A methionine at the very start of the target chain lay in the binding site, among loops carrying aromatic, acidic and basic side chains. The target was a bacterial 4-oxalocrotonate tautomerase protein, and the binder was a 92-residue helical minibinder. All structures and binding outcomes here were computational predictions, not experimental measurements.

Target sequence: MPFVRISLRKGKSQEYLAALADNVQRALVETFDVPENDRFQAIHQHDENELIFDRSYLAGPRSDDFVYISVTIGRPRTGEMKAALYRRVAELLTQSPGLRPQDLMIVVSTSAPEDWSFGNGIAQMTDPDWRLQIAGGRQ

Starting binder sequence: SEERRREREEEAEAFARRWLKQFFNNLLKRLKREGDPDVQKDELSDENLDVMIDLFFMFYDYNPESLDEEDLEEIVEEHPDYLKDLVRMYAR

Co-folded model of the target and the binder:
């Protein structure tokens, strides 16, 4: 069930944005064993003054094409799996849509079952009555 | 072929679900012996066991079609607190 947030500056085509989203998802399926149908993504396109980043922090030089990717996961992955994800995203995005690896920054955050409400203001993972609250007795 | 592969996947999932139902029933018995205050029932309904298994597989991205017994033994050791919480939630 990972949730992906992709942050970049405005000005890219729909095809470019689709390539980012599709290839990040592909990398998650391949390296994190994410089920193919589990896809939650938000693409945040920013004006210049709304995405601020260091041009050389531990990598770079970063250009105006900088892309920040945040991935929230449930099952903890090992450092080796995370390293594989970072390599695979860089490979896929370099091929399509042509993002330079220097412009790619990724963070993975692990969450607990209680950290989620999937809807209706209900903590489905920790509330035993969650099905009764959403369906009026339906399942 | 395709039919045989589908049958093996269905059998693997059915095995994984039966294995986990037995695991949860054993965990219920253990928590009752330990005097866990949140465990009031003596058994878990099959419907509740299915919901507990679904929540576990969905949140942690486990594919039951691809899990053998060794995998199941490993993954239950990785999430001991949540598996206990599932029993507490549904055996209250």
């Amino acid at each position: 069930m990972p949730f992906v947030r992709i942050s970049l500056r405005k000005g890219k085509s729909q095809e470019y944005l689709a390539a980012l989203a599709d290839n990040v998802q592909r990398a998650l399926v391949e390296t994190f064993d994410v089920p193919e149908n589990d896809r939650f993504q938000a693409i945040h396109q920013h004006d210049e003054n709304e995405l601020i980043f260091d041009r050389s922090y531990l990598a770079g030089p970063r250009s105006d094409d900088f892309v920040y990717i945040s991935v929230t996961i449930g099952r903890p992955r090992t450092g080796e799996m995370k390293a594989a994800l970072y390599r695979r995203v860089a490979e896929l995005l370099t091929q399509s849509p042509g993002l330079r690896p220097q412009d790619l920054m990724i963070v993975v955050s692990t969450s607990a079952p209680e950290d989620w409400s999937f809807g209706n203001g209900i903590a489905q993972m920790t509330d035993p009555d969650w099905r009764l609250q959403i369906a009026g007795g339906r399942q | 072929s395709e039919e045989r592969r589908r049958e093996r996947e269905e059998e693997a999932e059915a095995f994984a679900r039966r294995w986990l139902k037995q695991f949860f029933n054993n965990l219920l018995k253990r928590l009752k012996r330990e005097g866990d205050p949140d465990v009031q029932k003596d058994e878990l309904s099959d419907e509740n066991l299915d919901v507990m298994i679904d929540l576990f597989f969905m949140f942690y991205d486990y594919n039951p079609e691809s899990l053998d017994e060794e995998d199941l033994e490993e993954i239950v050791e990785e999430h001991p607190d949540y598996l206990k919480d599932l029993v507490r939630m549904y055996a209250r």

The binder met the target through helix 2, helix 3 and the loop between them. Each design was made from, and compared with, the parent sequence, meaning the best one up to that point. Mutated residues always belong to the binder, and the partners they contact belong to the target.

The first design combined Ala16Leu, Pro37Leu and Met89Glu. Of the original residues, only Met89 had steady contacts, resting against target Thr126, Asp127 and Pro128. The design ranked far lower, and no reliable binding pose emerged. A glutamate near target Asp127 may have been repelled, although the other mutations could have disturbed the binder's fold.

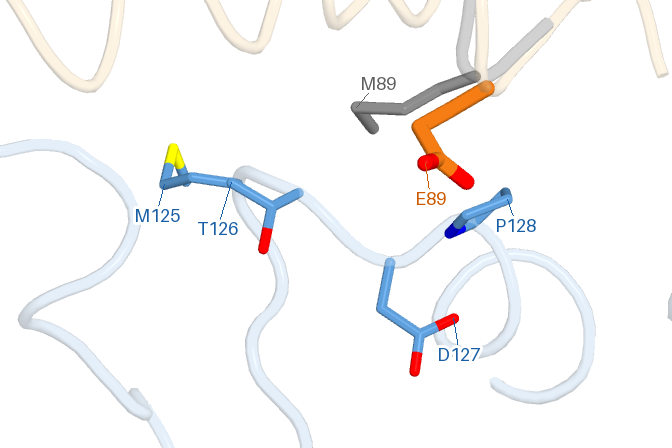
Met89Glu beside target Thr126, Asp127 and Pro128, with the old side chain gray, the new one orange and target residues blue. The close-ups each come from a single predicted structure, whose polar contacts are dashed; some don't hold up in repeat predictions, and the text doesn't count them.

Asn48Asp, Val51Trp and Tyr82Trp came next. Asn48 had no steady partner, Val51 lay against target Arg131, and Tyr82 packed on Pro113 and Met125 while hydrogen bonding to the Met125 backbone. This combination ranked far below the parent sequence and could not be placed with confidence. The tryptophans were possibly too bulky, and Trp82 lacked the tyrosine hydroxyl.

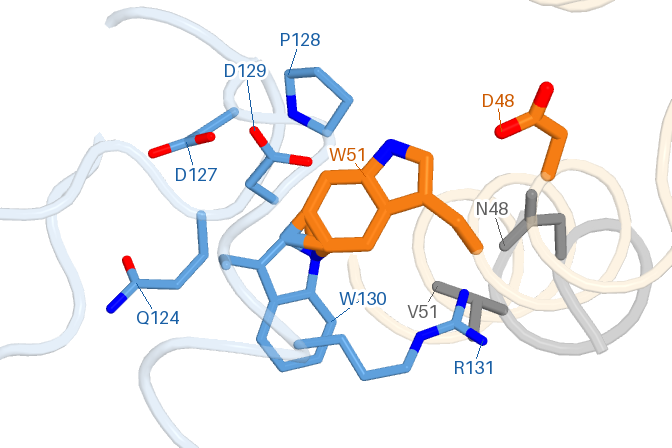
Val51Trp and Asn48Asp near target Asp129, Trp130 and Arg131.

Phe59Glu was tried with Tyr82Ile and Met89Thr. Phe59 sat among target Met1, Gly74, Ala112, Pro113, Trp116 and Met125, while Tyr82 and Met89 covered Pro113 and the stretch from Met125 to Pro128. The ranking fell far lower, with no dependable pose. Burying a carboxylate in a largely nonpolar pocket was probably costly, and the shorter helix 3 side chains offered less packing surface.

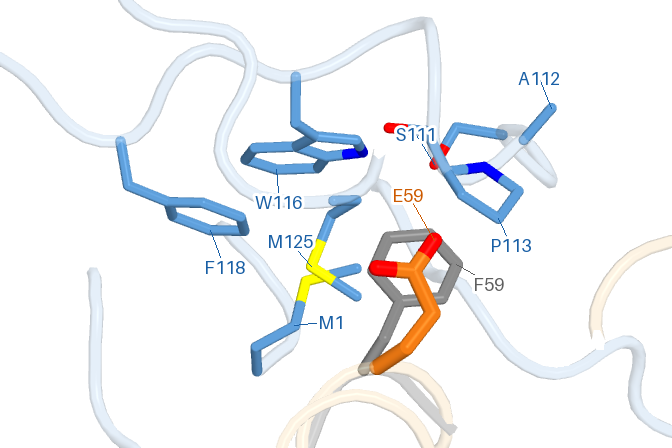
Phe59Glu, overlaid on the parent's pose, among target Met1, Pro113, Trp116 and Met125.

Glu10Arg, Met58Ala and Pro80Glu changed residues with little presence at the interface: Met58 grazed target Met1, and the others had no lasting contact. The design ranked higher and became the parent sequence. The new side chains added no contacts, but binder Asp61 gained a salt bridge to target Arg75, and binder Asn63 now packed on Pro35 and hydrogen bonded to the Asp33 backbone. The benefit seemed indirect, perhaps from a better-seated loop or from relieving helix 3 of a proline.

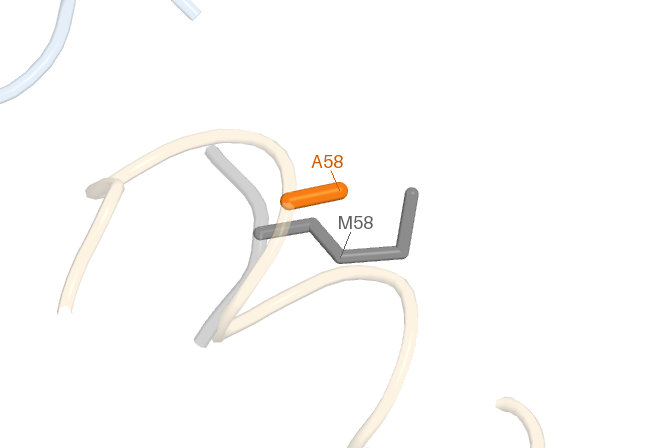
Met58Ala, with no target residue near enough to draw.

Asn63Gln then altered that contact with target Asp33 and Pro35, alongside Ser66Lys and Lys84Glu at positions without steady partners. These mutations ranked higher, and all three were carried forward. Gln63 kept the earlier contacts and added a hydrogen bond to the Asp33 side chain, Lys66 formed a salt bridge with Asp33, and Glu84 remained unengaged. Longer hydrogen bond donors plausibly suited this acidic spot, though their contributions were not separated.

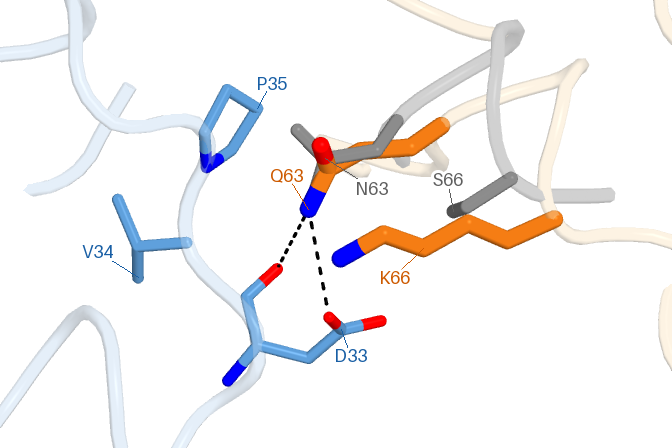
Asn63Gln and Ser66Lys beside target Asp33, Val34 and Pro35.

Another design joined Phe59Glu, Tyr82Lys and Tyr90Ile. Phe59 occupied its pocket, Tyr82 lay on target Pro113 and Met125, and Tyr90 packed on Pro128 and hydrogen bonded to Trp130. It ranked far lower, leaving the binder's position unresolved. Losing three aromatic rings, two of them to charged groups, likely removed much of the nonpolar fit.

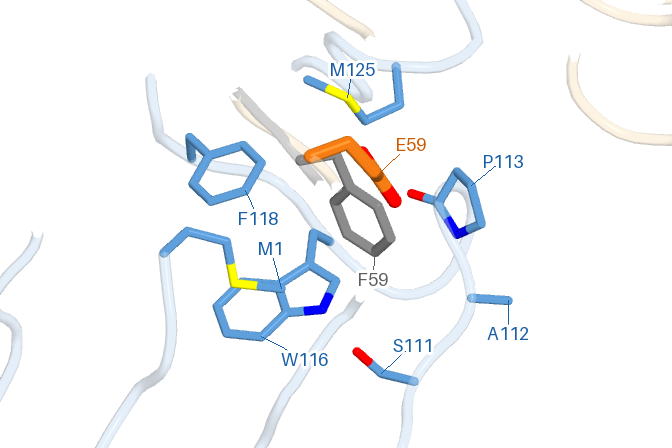
Phe59Glu, superimposed on the parent's pose, with target Ala112, Pro113, Trp116 and Phe118.

Glu3Arg, Glu47Asp and Tyr82Lys were made together. Glu3 had no regular partner, Glu47 formed a salt bridge with target Arg131, and Tyr82 held Pro113 and Met125. The result ranked far lower. Asp47 lost the salt bridge, presumably for lack of reach, and Lys82 only brushed Pro113. Elsewhere, binder Asp61 gained a hydrogen bond to the target Met1 backbone but lost Arg75 and sat near the like-charged Asp38. Binder Tyr60 and Gln63 also lost contacts, suggesting that the disturbance spread across the interface.

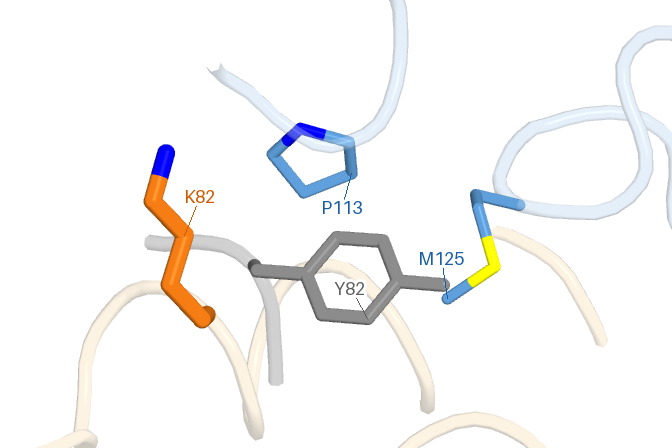
Tyr82Lys next to target Pro113 and Met125.

Leu55Tyr, Tyr60Ser and Tyr90Glu each changed a packing residue. Leu55 touched target Met125 and Trp130, Tyr60 lay on Gly74 and Arg75 with a backbone hydrogen bond to Arg75, and Tyr90 met Pro128 and Trp130. Together they ranked far lower and gave no trustworthy pose. Serine and glutamate probably could not replace the broad rings, while Tyr55 may have crowded its neighbours.

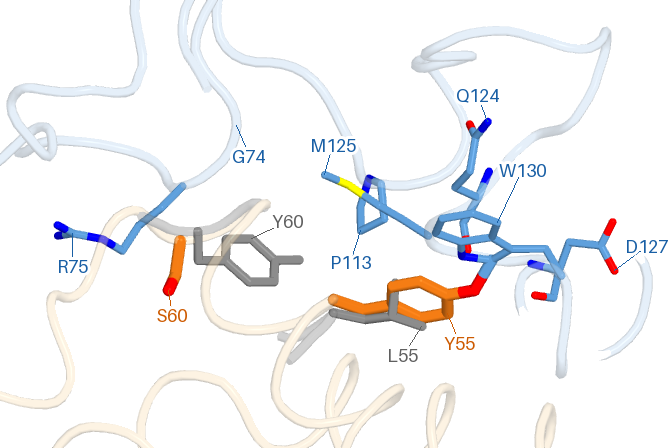
Leu55Tyr and Tyr60Ser with target Gly74, Arg75, Met125 and Trp130.

Glu47Ile, Phe59Trp and Tyr62Phe followed, changing the salt bridge to target Arg131, the pocket residue and a ring resting on Arg75. The design ranked far beneath the parent sequence, and its docking was uncertain. Isoleucine could not pair with a charge, and tryptophan may have overfilled the pocket. Any cost of removing the Tyr62 hydroxyl could not be distinguished.

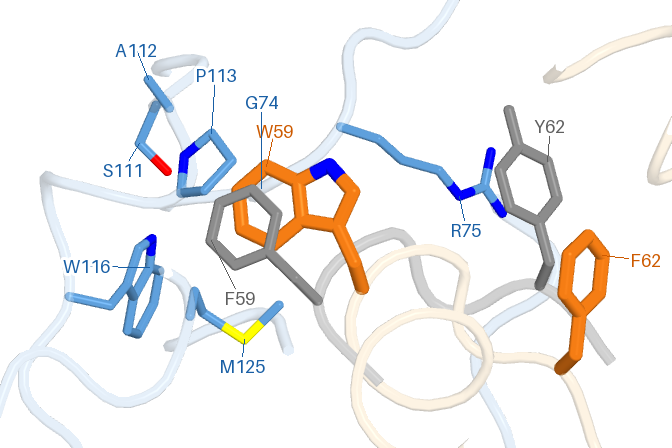
Phe59Trp and Tyr62Phe near target Arg75, Pro113, Trp116 and Met125.

Lys66Arg was combined with Glu78Ile and Leu86Glu. Lys66 paired with target Asp33, Glu78 skimmed Pro76, and Leu86 had no steady contact. This design ranked lower. Arg66 kept the salt bridge, Ile78 made no lasting contact, and Glu86 paired with target Arg131. However, binder Glu47 and Val51 lost Arg131, Val51 moved onto Ile134 and Ala135, and binder Tyr82 lost its hydrogen bond. The new salt bridge appeared to displace existing interactions.

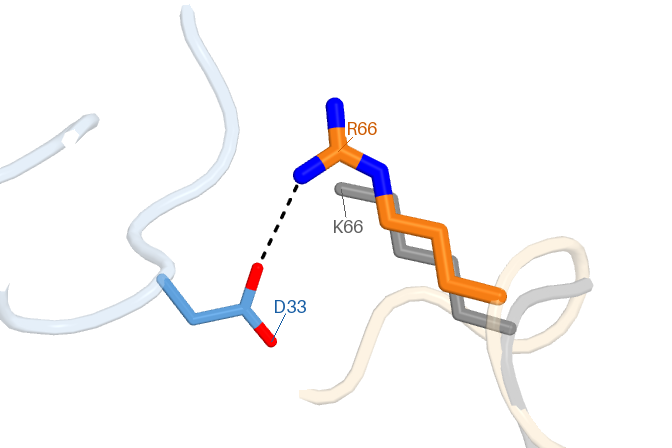
Lys66Arg beside target Asp33.

Tyr60Asp, Gln63His and Tyr82Val replaced residues touching target Gly74 and Arg75, Asp33 and Pro35, and Pro113 and Met125, respectively. A far lower ranking followed, without a credible pose. Aspartate might have complemented Arg75 in charge, but neither it nor valine offered a tyrosine's flat packing surface.

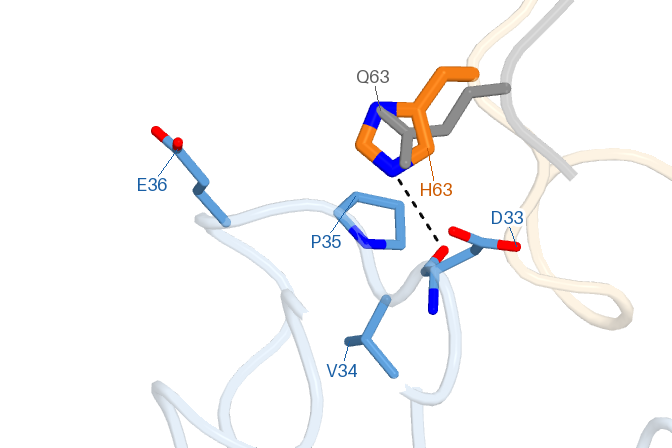
Gln63His near target Asp33, Pro35 and Glu36.

Gln63His also appeared with Val51His and Leu86Arg. Gln63 engaged target Asp33 and Pro35, Val51 touched Arg131, and Leu86 lacked a steady partner. The design ranked lower. His63 preserved the glutamine's contacts, His51 packed on Trp130 instead of Arg131, and Arg86 grazed Met125 and Thr126. Despite some new contacts elsewhere, binder Leu55 lost target Trp130 and binder Asp61 lost Arg75. Positions 51 and 86 therefore seemed likelier causes than position 63.

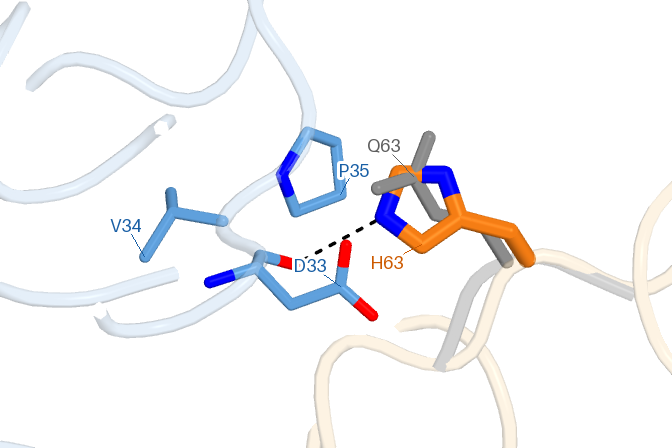
Gln63His with target Asp33, Val34 and Pro35.

Tyr62Ala, Gln63Gly and Tyr90Phe trimmed side chains that met target Arg75, Asp33 and Pro35, and Pro128 and Trp130, respectively. The trimmed binder ranked far lower and had no well-defined placement. The loop presumably lost both packing and rigidity, while Phe90 had no hydroxyl to offer Trp130.

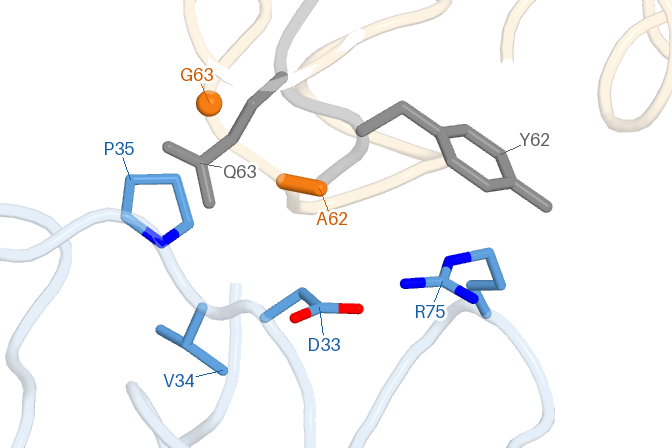
Gln63Gly and Tyr62Ala near target Asp33, Pro35 and Arg75.

Tyr62Phe, Tyr82Lys and Met89Glu were then grouped. Tyr62 rested on target Arg75, Tyr82 on Pro113 and Met125, and Met89 along the loop from Thr126 to Pro128. They ranked far lower, with no convincing complex. Charges on this packing face of helix 3 were a plausible cause, consistent with earlier designs containing either one.

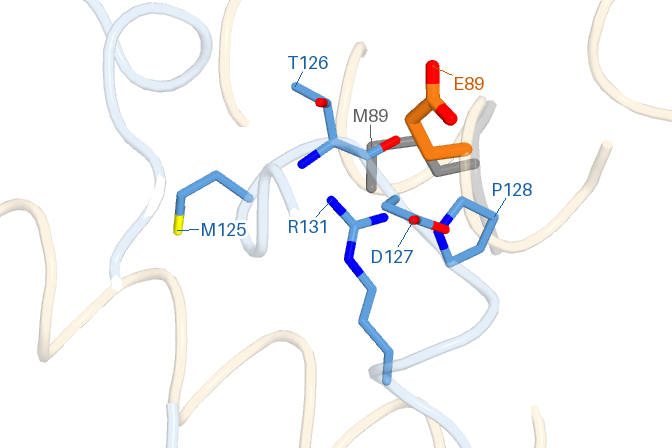
Met89Glu beside target Met125, Thr126, Asp127 and Pro128.

Leu55Phe and Phe59Leu exchanged the side chains lying against target Met125 and Trp130 and in the Pro113 pocket, while Tyr62Gln replaced the ring on Arg75. The design ranked far lower, and its binding mode was left undetermined. The exchange preserved hydrophobicity, so shape may have mattered at both positions, although Gln62 could also have been responsible.

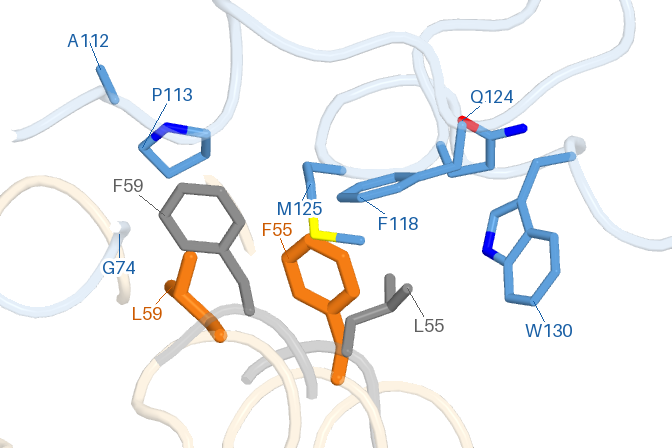
Phe59Leu and Leu55Phe, laid onto the parent's pose, with target Pro113, Phe118, Met125 and Trp130.

Tyr60Asp, Tyr62Asn and Gln63His changed both tyrosines on target Arg75 and the glutamine on Asp33 and Pro35. This set ranked far lower and yielded no reliable pose. Since His63 had kept its contacts in another design, losing the rings around Arg75 was the likelier explanation.

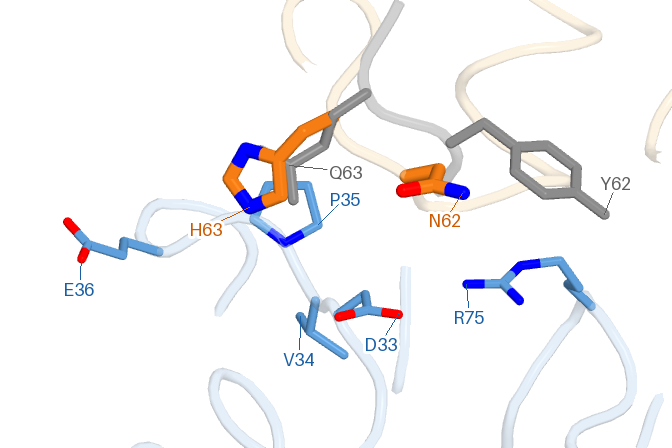
Gln63His and Tyr62Asn near target Asp33, Pro35 and Arg75.

Gln22Asn, Phe56Ile and Glu65Gln altered residues with no steady hold on the target. The design ranked higher and became the parent sequence. None of the new side chains gained a contact, but binder Phe59 now also packed on target Phe118. A small adjustment of helix 2 may have helped, though the contacts did not reveal which mutation mattered.

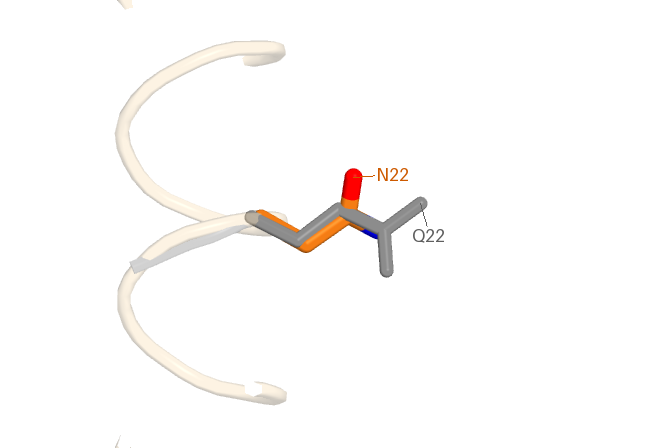
Gln22Asn, with no target residue within drawing range.

That design was the best overall, ranking far higher than the start with a confidently predicted interface. It carried Glu10Arg, Gln22Asn, Phe56Ile, Met58Ala, Asn63Gln, Glu65Gln, Ser66Lys, Pro80Glu and Lys84Glu.

Final binder sequence: SEERRREREREAEAFARRWLKNFFNNLLKRLKREGDPDVQKDELSDENLDVMIDLIFAFYDYQPQKLDEEDLEEIVEEHEDYLEDLVRMYAR

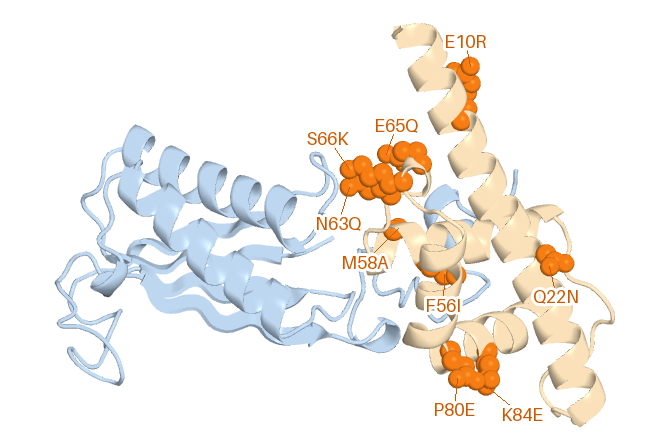
The final complex, with the target pale blue, the binder pale orange and side chains changed from the start shown as orange spheres.

The predictions favored a nonpolar centre of closely fitting side chains: binder Phe59 in the pocket around target Met1, Pro113, Trp116, Phe118 and Met125, with Leu55 and Val51 beside Trp130. On helix 3 they favored tyrosines at 82 and 90, able both to pack and to hydrogen bond, and an uncharged Met89 against target Pro128. Around target Arg75, they favored the rings of binder Tyr60 and Tyr62, with Asp61 pairing with both Arg75 and Arg77. At the edges, the preferred binder residues were a long acid at 47 for target Arg131, and a hydrogen bond donor at 63 and a positive charge at 66 for target Asp33.

Because mutations always came in groups, these preferences remained inferences. The predictions argued against charging or resizing the central packing residues, replacing the interface tyrosines, or putting a charge at binder position 86. They favored keeping that core intact while adjusting the loop facing target Asp33 and positions outside the direct interface.